Student: The target is the ATP-grasp domain of the Escherichia coli carbamoyl phosphate synthase large chain.

Target sequence: QHAVERLKLKQPANATVTAIEMAVEKAKEIGYPLVVRPSYVLGGRAMEIVYDEADLRRYFQTAVSVSNDAPVLLDHFLDDAVEVDVDAICDGEMVLIGGIMEHIEQAGVHSGDSACSLPAYTLSQEIQDVMRQQVQKLAFELQVRGLMNVQFAVKNNEVYLIEVNPRAARTVPFVSKATGVPLAKVAARVMA

Starting minibinder: RGNVVRELESPDMEAYRAEDFTDLYLDVDGYKYLVDLDYEGPEPTMQVIFVPPLKVEPVRRLARKYPRYSSILERAVRVLERVR

Structure prediction before any mutation:
Amino acid sequence: QHAVERLKLKQPANATVTAIEMAVEKAKEIGYPLVVRPSYVLGGRAMEIVYDEADLRRYFQTAVSVSNDAPVLLDHFLDDAVEVDVDAICDGEMVLIGGIMEHIEQAGVHSGDSACSLPAYTLSQEIQDVMRQQVQKLAFELQVRGLMNVQFAVKNNEVYLIEVNPRAARTVPFVSKATGVPLAKVAARVMA
Amino acid sequence: RGNVVRELESPDMEAYRAEDFTDLYLDVDGYKYLVDLDYEGPEPTMQVIFVPPLKVEPVRRLARKYPRYSSILERAVRVLERVR
């Protein structure tokens, strides 16, 4: 059973399709723009962001001619979403939120350089509280003992779960300095 | 992972170096930053983490104070200037 389903957490909408008409139908349900890609890794990777039905149909014409009925994956592309990292510690009974880090610089920079704020810079307190609640639920559901990191995306005041890592990010020492909470020491005590 | 060497320990900056990253922890007059330069990919990538309110001048001042780290700190200044 999937923890996301049991906890009613949002993830970006997605689908797997094998036919163009089903793809068009699912694309309307998910919403453009979409990330589209073949489900296999044979010969060229035809991953593409499509912005409308015409782009989707064009992609299928090329992908079908190459793939011999291979499924195509459709994921909603969260353009201009705010990326967020939350570091937490769980001992099985309590969850301590160490910090909520907001990524300020958006994707699209070729260099890959980025800036982040700790604590969150533009996110409302209400949105931050939603994230804290979801991290708490995830920690208990996954039975995490020690440090964990959760990645979210926020778009249109909606919080989407991107990834859960049951281990610390390299940024934990900085979070400790910024908050005054010695997260590595607390985590060591929890794990002992 | 691997050996991490502390290259500098001063009140306003601590520098750590490993095979695949360099981390600078900055604390200038209460303004705190982490400058993380990651070498794992084909080109080094930088992430700069700051504690609001955002001030760029403290980082610029450190770039002048520590010539050994000036290229990294000037790159961090450019990152921060884009998001102010």

Tutor: However plausible they seem, all structures and binding effects here are computed, not measured.

Student: How should the T22V+L37I+M46V+F50Y mutant rank against the starting sequence?

Tutor: Below it in predicted binding, so the start remains the parent sequence. There, binder Met46 lies against target Asp113 and binder Phe50 against target Ile104, Cys116 and Ser117, while binder Thr22 and Leu37 make no lasting contact. The mutant has no reliable pose, so the cause is unclear.

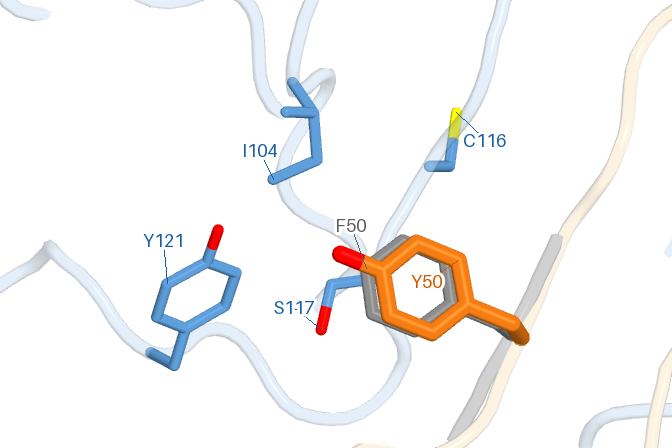
F50Y is shown with the old side chain gray, the new one orange, and target Ile104, Cys116, Ser117 and Tyr121 blue. Dashes in these pictures mark polar contacts in a single prediction; the text follows the consensus of the predictions, so the two can differ.

Student: I only have budget for mutants that improve binding. Does R1G+F21Y+M46V+F50Y qualify?

Tutor: It qualifies; predicted binding goes up, and it becomes the parent sequence. Binder Tyr21 rests on target Arg170 as phenylalanine did, and binder Tyr50 also keeps its predecessor's partners. Binder Val46 loses packing but retains backbone hydrogen bonds to target Asp113 and Ser114, and position 1 stays out of contact. These contacts don't explain the gain. Since M46V and F50Y are tolerated here, T22V or L37I may have caused the earlier loss.

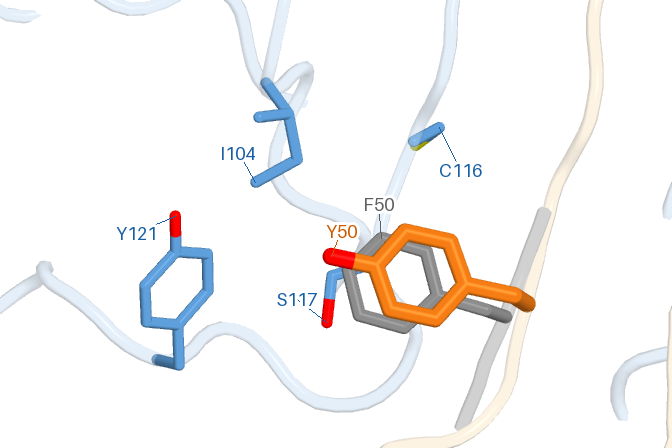
F50Y is shown beside target Ile104, Cys116, Ser117 and Tyr121.

Student: What would you expect Y21F+Y31H+Y50F+P52G to do to binding, if anything?

Tutor: Probably weaken it greatly, so the parent sequence stays. Two replacements merely restore starting residues. Of the other binder sites, Tyr31 has no steady target contact, and Pro52 only grazes target Ser117 to Pro119. Histidine might disturb the fold or glycine loosen the loop, but there is no trustworthy pose to check.

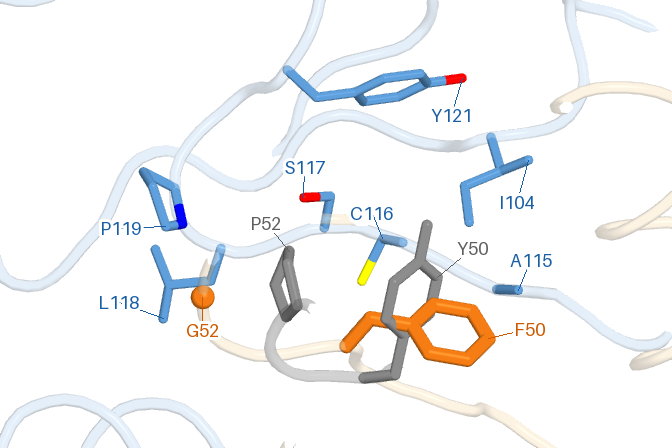
Y50F and P52G are shown with target Ile104, Ala115 to Pro119, and Tyr121.

Student: D36T would impair recognition of the target. True?

Tutor: Not true; predicted recognition stays steady, and the parent sequence is kept. Binder Asp36 forms a salt bridge with target Arg170, which threonine hardly reaches. That bridge seems dispensable, perhaps because binder Asp23 also pairs with this arginine.

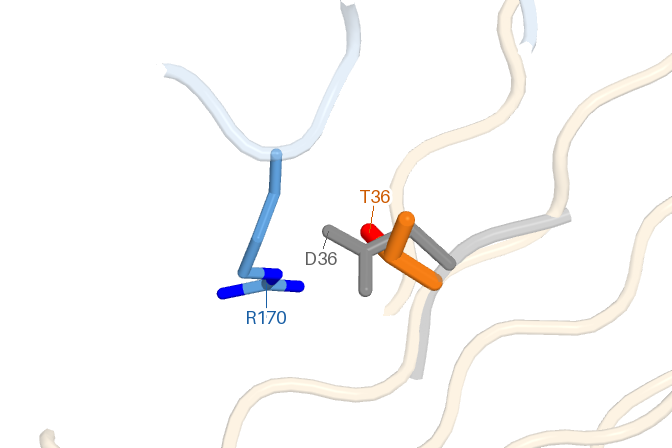
D36T is shown beside target Arg170.

Student: Classify M13L+E74K as affinity-enhancing, affinity-reducing or neutral.

Tutor: Neutral in the prediction, so neither replacement is kept. Binder position 13, on a strand, and 74, on a helix, have no steady target contact before or after, which may be why even a charge reversal matters little.

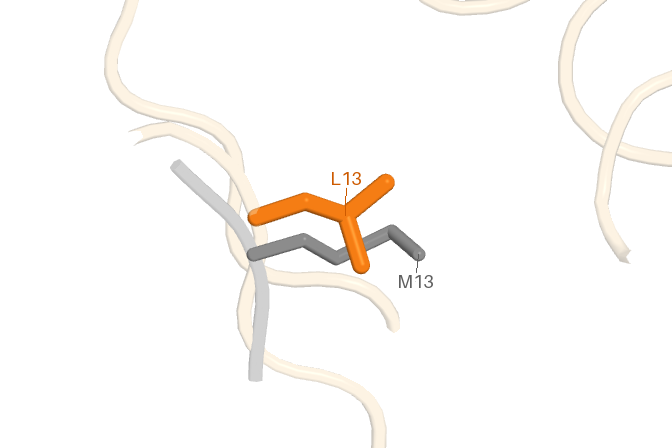
M13L is shown with no target residue near enough to draw.

Student: K32S+R82Y: good idea or bad idea for binding?

Tutor: Bad idea; predicted binding drops, and the parent sequence stands. Binder Ser32 touches target Phe174 as lysine did. Binder Arg82 has a salt bridge to target Glu105 and a hydrogen bond to the Asp113 backbone; tyrosine trades these for contacts with target Ala107, Gly108 and Val109. Losing positive charge beside acidic residues may hurt, though the two replacements aren't separated.

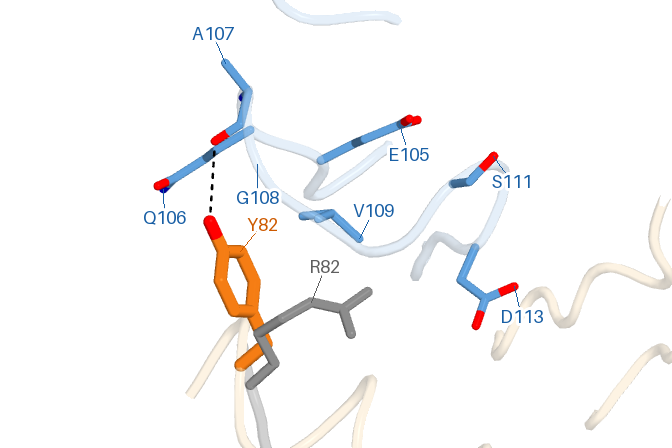
R82Y is shown with target Glu105 to Val109, Ser111 and Asp113.

Student: Where does P11D+E40S+P52L+S71A rank against the parent sequence?

Tutor: Slightly above it in predicted binding, and all four replacements carry forward. Where binder Pro52 only brushed the target, Leu52 lies against target Pro119 and Tyr121 and forms a backbone hydrogen bond with Leu118. Unlike proline, leucine has an amide hydrogen to donate, so it may extend the pairing between binder and target strands. The other three sites make no steady contact, but could contribute indirectly.

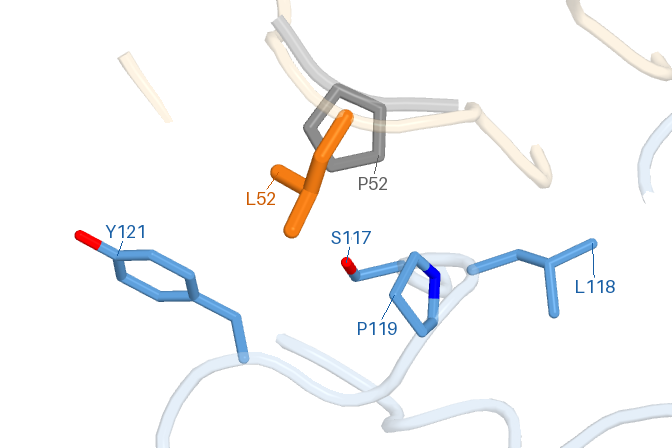
P52L is shown with target Ser117, Leu118, Pro119 and Tyr121.

Student: Does I49L earn a place in my budget?

Tutor: It doesn't; predicted binding is flat, so binder Ile49 stays. Leucine keeps the contacts with target Cys116, Thr171 and Phe174 but loses Met101. This largely nonpolar patch appears to accept either isomer.

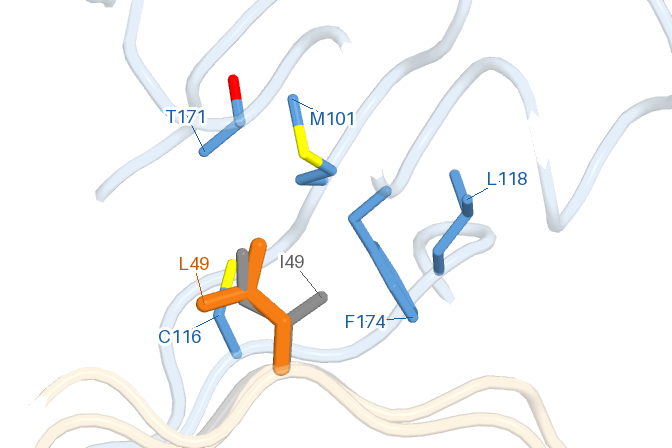
I49L is shown among target Met101, Cys116, Leu118, Thr171 and Phe174.

Student: What should I expect D38E to do to binding strength?

Tutor: Probably nothing, and the parent sequence is unchanged. Binder Asp38 scarcely reaches target Arg170, whereas the longer glutamate forms a salt bridge with it. That arginine already has acidic partners, so another may add little.

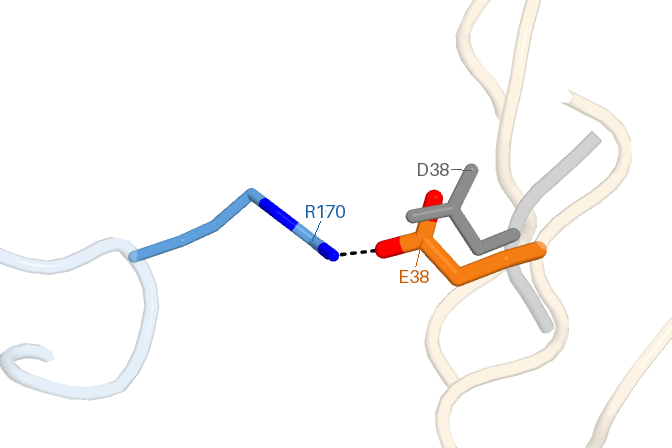
D38E is shown next to target Arg170.

Student: Y25W+K32M+Y33I+V79N would impair recognition. True?

Tutor: True, predicted recognition is severely impaired, and the mutant is dropped. In the parent sequence, binder Tyr25 covers target Pro173 and Phe174, binder Lys32 meets target Phe174 and Ala178, and binder Tyr33 is marginal. Binder Val79 sits against target Asp113 to Ala115. Bulky tryptophan or polar asparagine could spoil this packing, but the mutant's placement is too uncertain to tell.

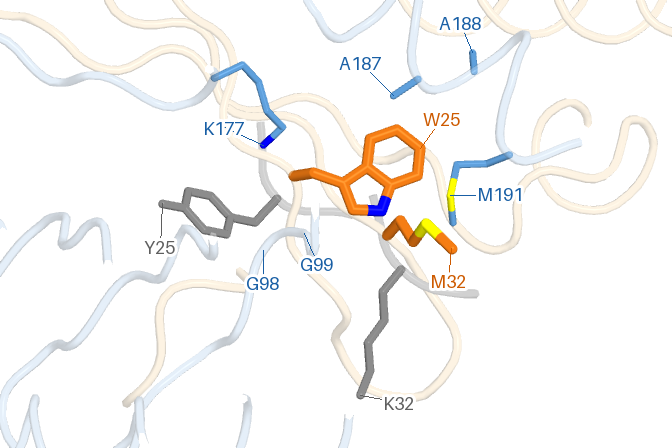
Y25W and K32M are shown with the old binder laid onto the new pose, near target Gly98, Gly99, Lys177, Ala187, Ala188 and Met191.

Student: Is K32R+T45S+V46A+L52G affinity-enhancing, affinity-reducing or neutral?

Tutor: Neutral, as modelled, so the parent sequence remains. Binder Arg32 still meets target Phe174, while binder Ser45 only skims target Gly112, where threonine packed. Binder Ala46 and Gly52 preserve their backbone hydrogen bonds, although glycine gives up target Pro119 and Tyr121. This suggests the backbone matters more than side-chain bulk at those two positions.

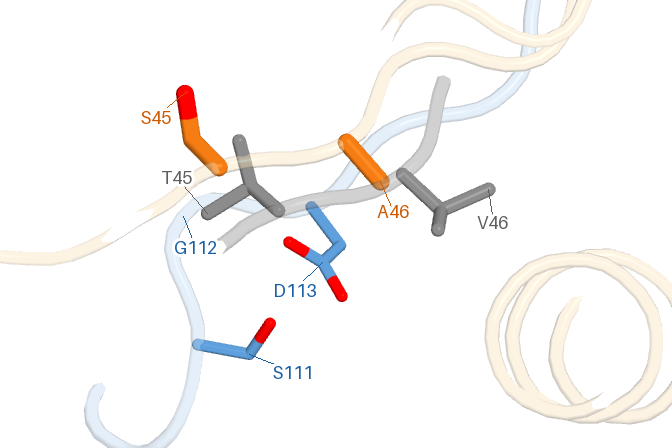
V46A and T45S are shown with target Ser111, Gly112 and Asp113.

Student: Y50F on its own: good idea or bad?

Tutor: Good idea; predicted affinity rises slightly, making this the parent sequence. Binder Phe50 keeps tyrosine's packing against target Ile104, Cys116 and Ser117 and its backbone bonds to Cys116 and Leu118, and adds target Ala115. The site may mildly prefer a ring without a polar hydroxyl.

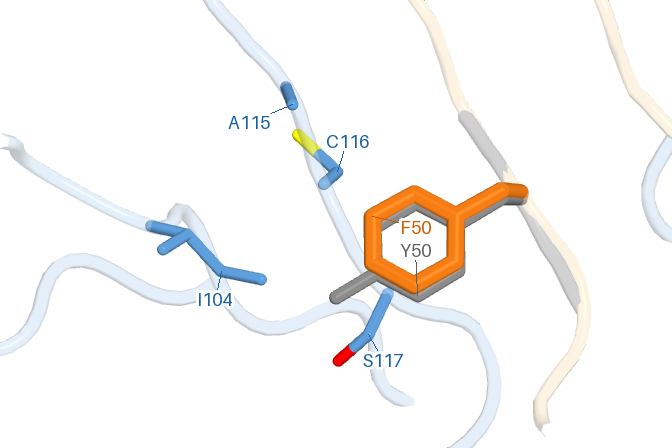
Y50F is shown with target Ile104, Ala115, Cys116 and Ser117.

Student: How does Y33L+Q47H+V51W+V83N rank against the parent sequence?

Tutor: Below it in predicted binding, so it is set aside. Binder Val51 rests on target Phe174; tryptophan instead reaches target Leu118, Pro119 and Ala178, and neighbouring binder Leu52 loses its backbone bond. Binder Asn83 puts a polar group against target Ile104 and loses Ala115. Binder His47 gains a hydrogen bond to target Ser114, and position 33 stays marginal. Crowding at the strand's end is one plausible cause, but no replacement is isolated.

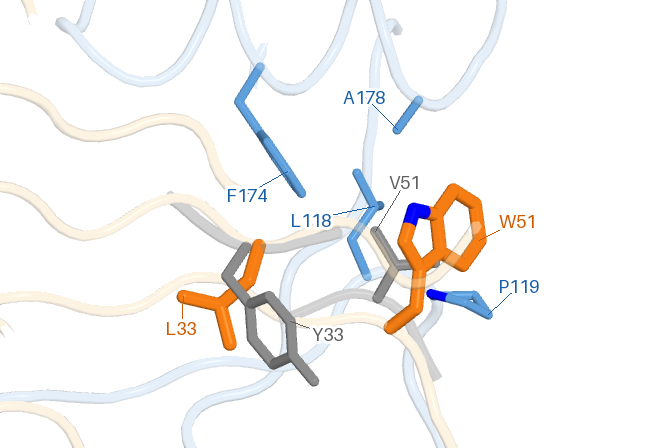
V51W and Y33L are shown with target Leu118, Pro119, Phe174 and Ala178.

Student: Does L34W+I49F qualify for my budget?

Tutor: It qualifies; computed binding goes up, and both replacements enter the parent sequence. Binder Leu34 touched only target Phe174, while tryptophan also spans Arg170 and Thr171. Binder Phe49 retains isoleucine's contacts with target Met101, Cys116, Thr171 and Phe174 and adds His103. Nearby, binder Gln47 gains hydrogen bonds to target His103 and Ser114. The larger rings probably fill this patch better, though their separate shares are unknown.

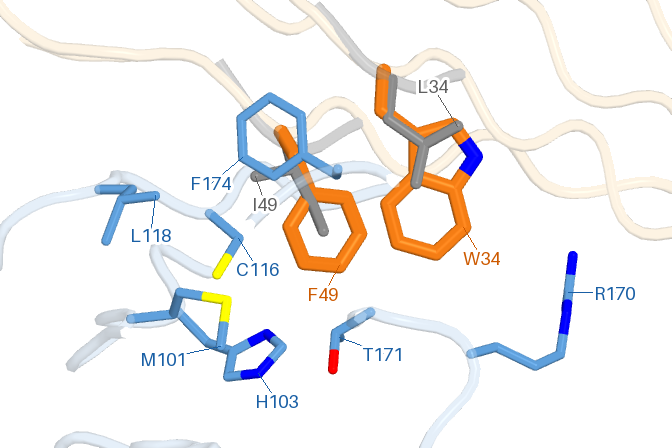
I49F and L34W are shown with target Met101, His103, Cys116, Arg170, Thr171 and Phe174.

Student: What effect on binding would you expect from E14D+V48Q?

Tutor: Probably a large weakening, so neither is kept. Binder Asp14 preserves glutamate's salt bridge to target Lys177. Binder Gln48 keeps valine's backbone bonds to target Ser114 and Cys116 and now presses on Ala115, while binder Gln47 loses its hydrogen bonds. A longer, polar side chain may fit poorly within the paired strand, but the contacts only partly explain so large a drop.

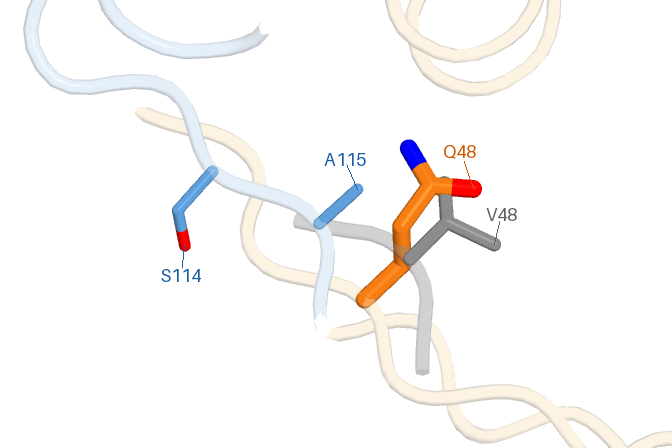
V48Q is shown beside target Ser114 and Ala115.

Student: Y25F+F49Y+R75T+V83L would impair recognition. True?

Tutor: Not true; modelled recognition holds steady, and the parent sequence stays. Binder Phe25 keeps tyrosine's contacts with target Pro173, Phe174 and Lys177, and binder Tyr49 loses only target Met101. Binder Thr75 gives up arginine's salt bridge to target Asp113, while binder Leu83 still meets target Ile104 and adds Ala107. Each change may be minor, or gains may offset losses.

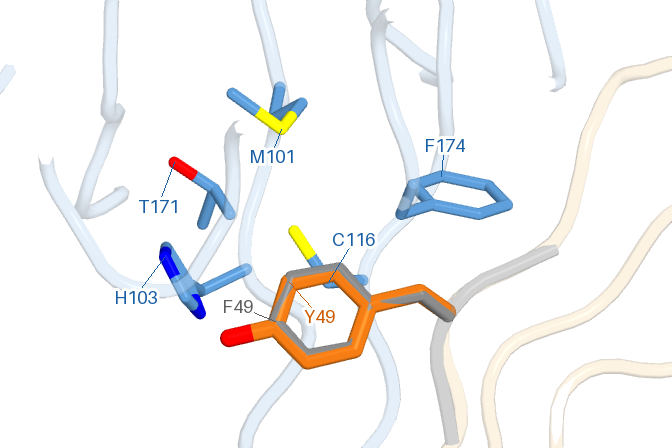
F49Y is shown among target Met101, His103, Cys116, Thr171 and Phe174.

Student: V46K+F50H: good idea or bad idea?

Tutor: Bad idea; predicted binding falls sharply, and the mutant is discarded. Binder Val46 and Phe50 both pair with the target strand running from Ser114 to Leu118. Adding charge at one and a smaller, polar ring at the other might disrupt that pairing or the packing against target Ile104, but no dependable pose shows how.

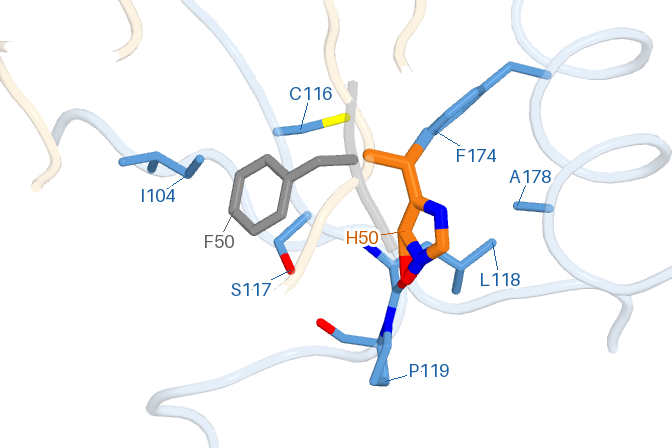
F50H is shown with target Ile104, Cys116 to Pro119, Phe174 and Ala178.

Student: Which design is best overall?

Tutor: The one from the L34W+I49F step, predicted to bind far better than the start. Altogether it carries R1G+P11D+F21Y+L34W+E40S+M46V+I49F+P52L+S71A, with position 50 back at phenylalanine.

Final sequence: GGNVVRELESDDMEAYRAEDYTDLYLDVDGYKYWVDLDYSGPEPTVQVFFVLPLKVEPVRRLARKYPRYSAILERAVRVLERVR

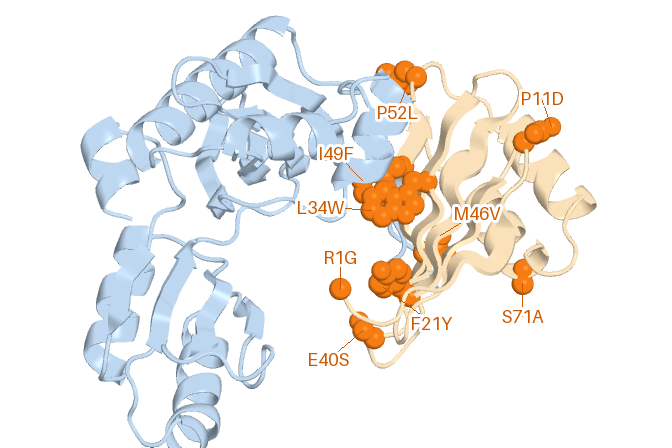
The final complex is shown with the target pale blue, the binder pale orange, and side chains that differ from the start as orange spheres.

Student: What does this target want from a binder?

Tutor: The predictions favor a binder whose residues 46 to 52 hydrogen-bond through their backbone along target Asp113 to Leu118. That stretch does best with valines at 48 and 51, phenylalanines at 49 and 50, and a residue such as leucine at 52 that continues the pairing. Binder Trp34 together with Phe49, and a tyrosine or phenylalanine at 25, cover the surface around target Phe174, while nonpolar residues at binder 79 and 83 meet target Ala115 and Ile104. Acidic binder residues at 14, 23 and 36 face target Lys177 and Arg170, though adding or removing a bridge to that arginine changes little.

The predictions disfavor mutants with polar replacements at binder 48, 50, 79 or 83, lysine at 46, tryptophan at 25 or 51, or tyrosine in place of Arg82. Each of those comes with other replacements, so the individual warnings are inferences.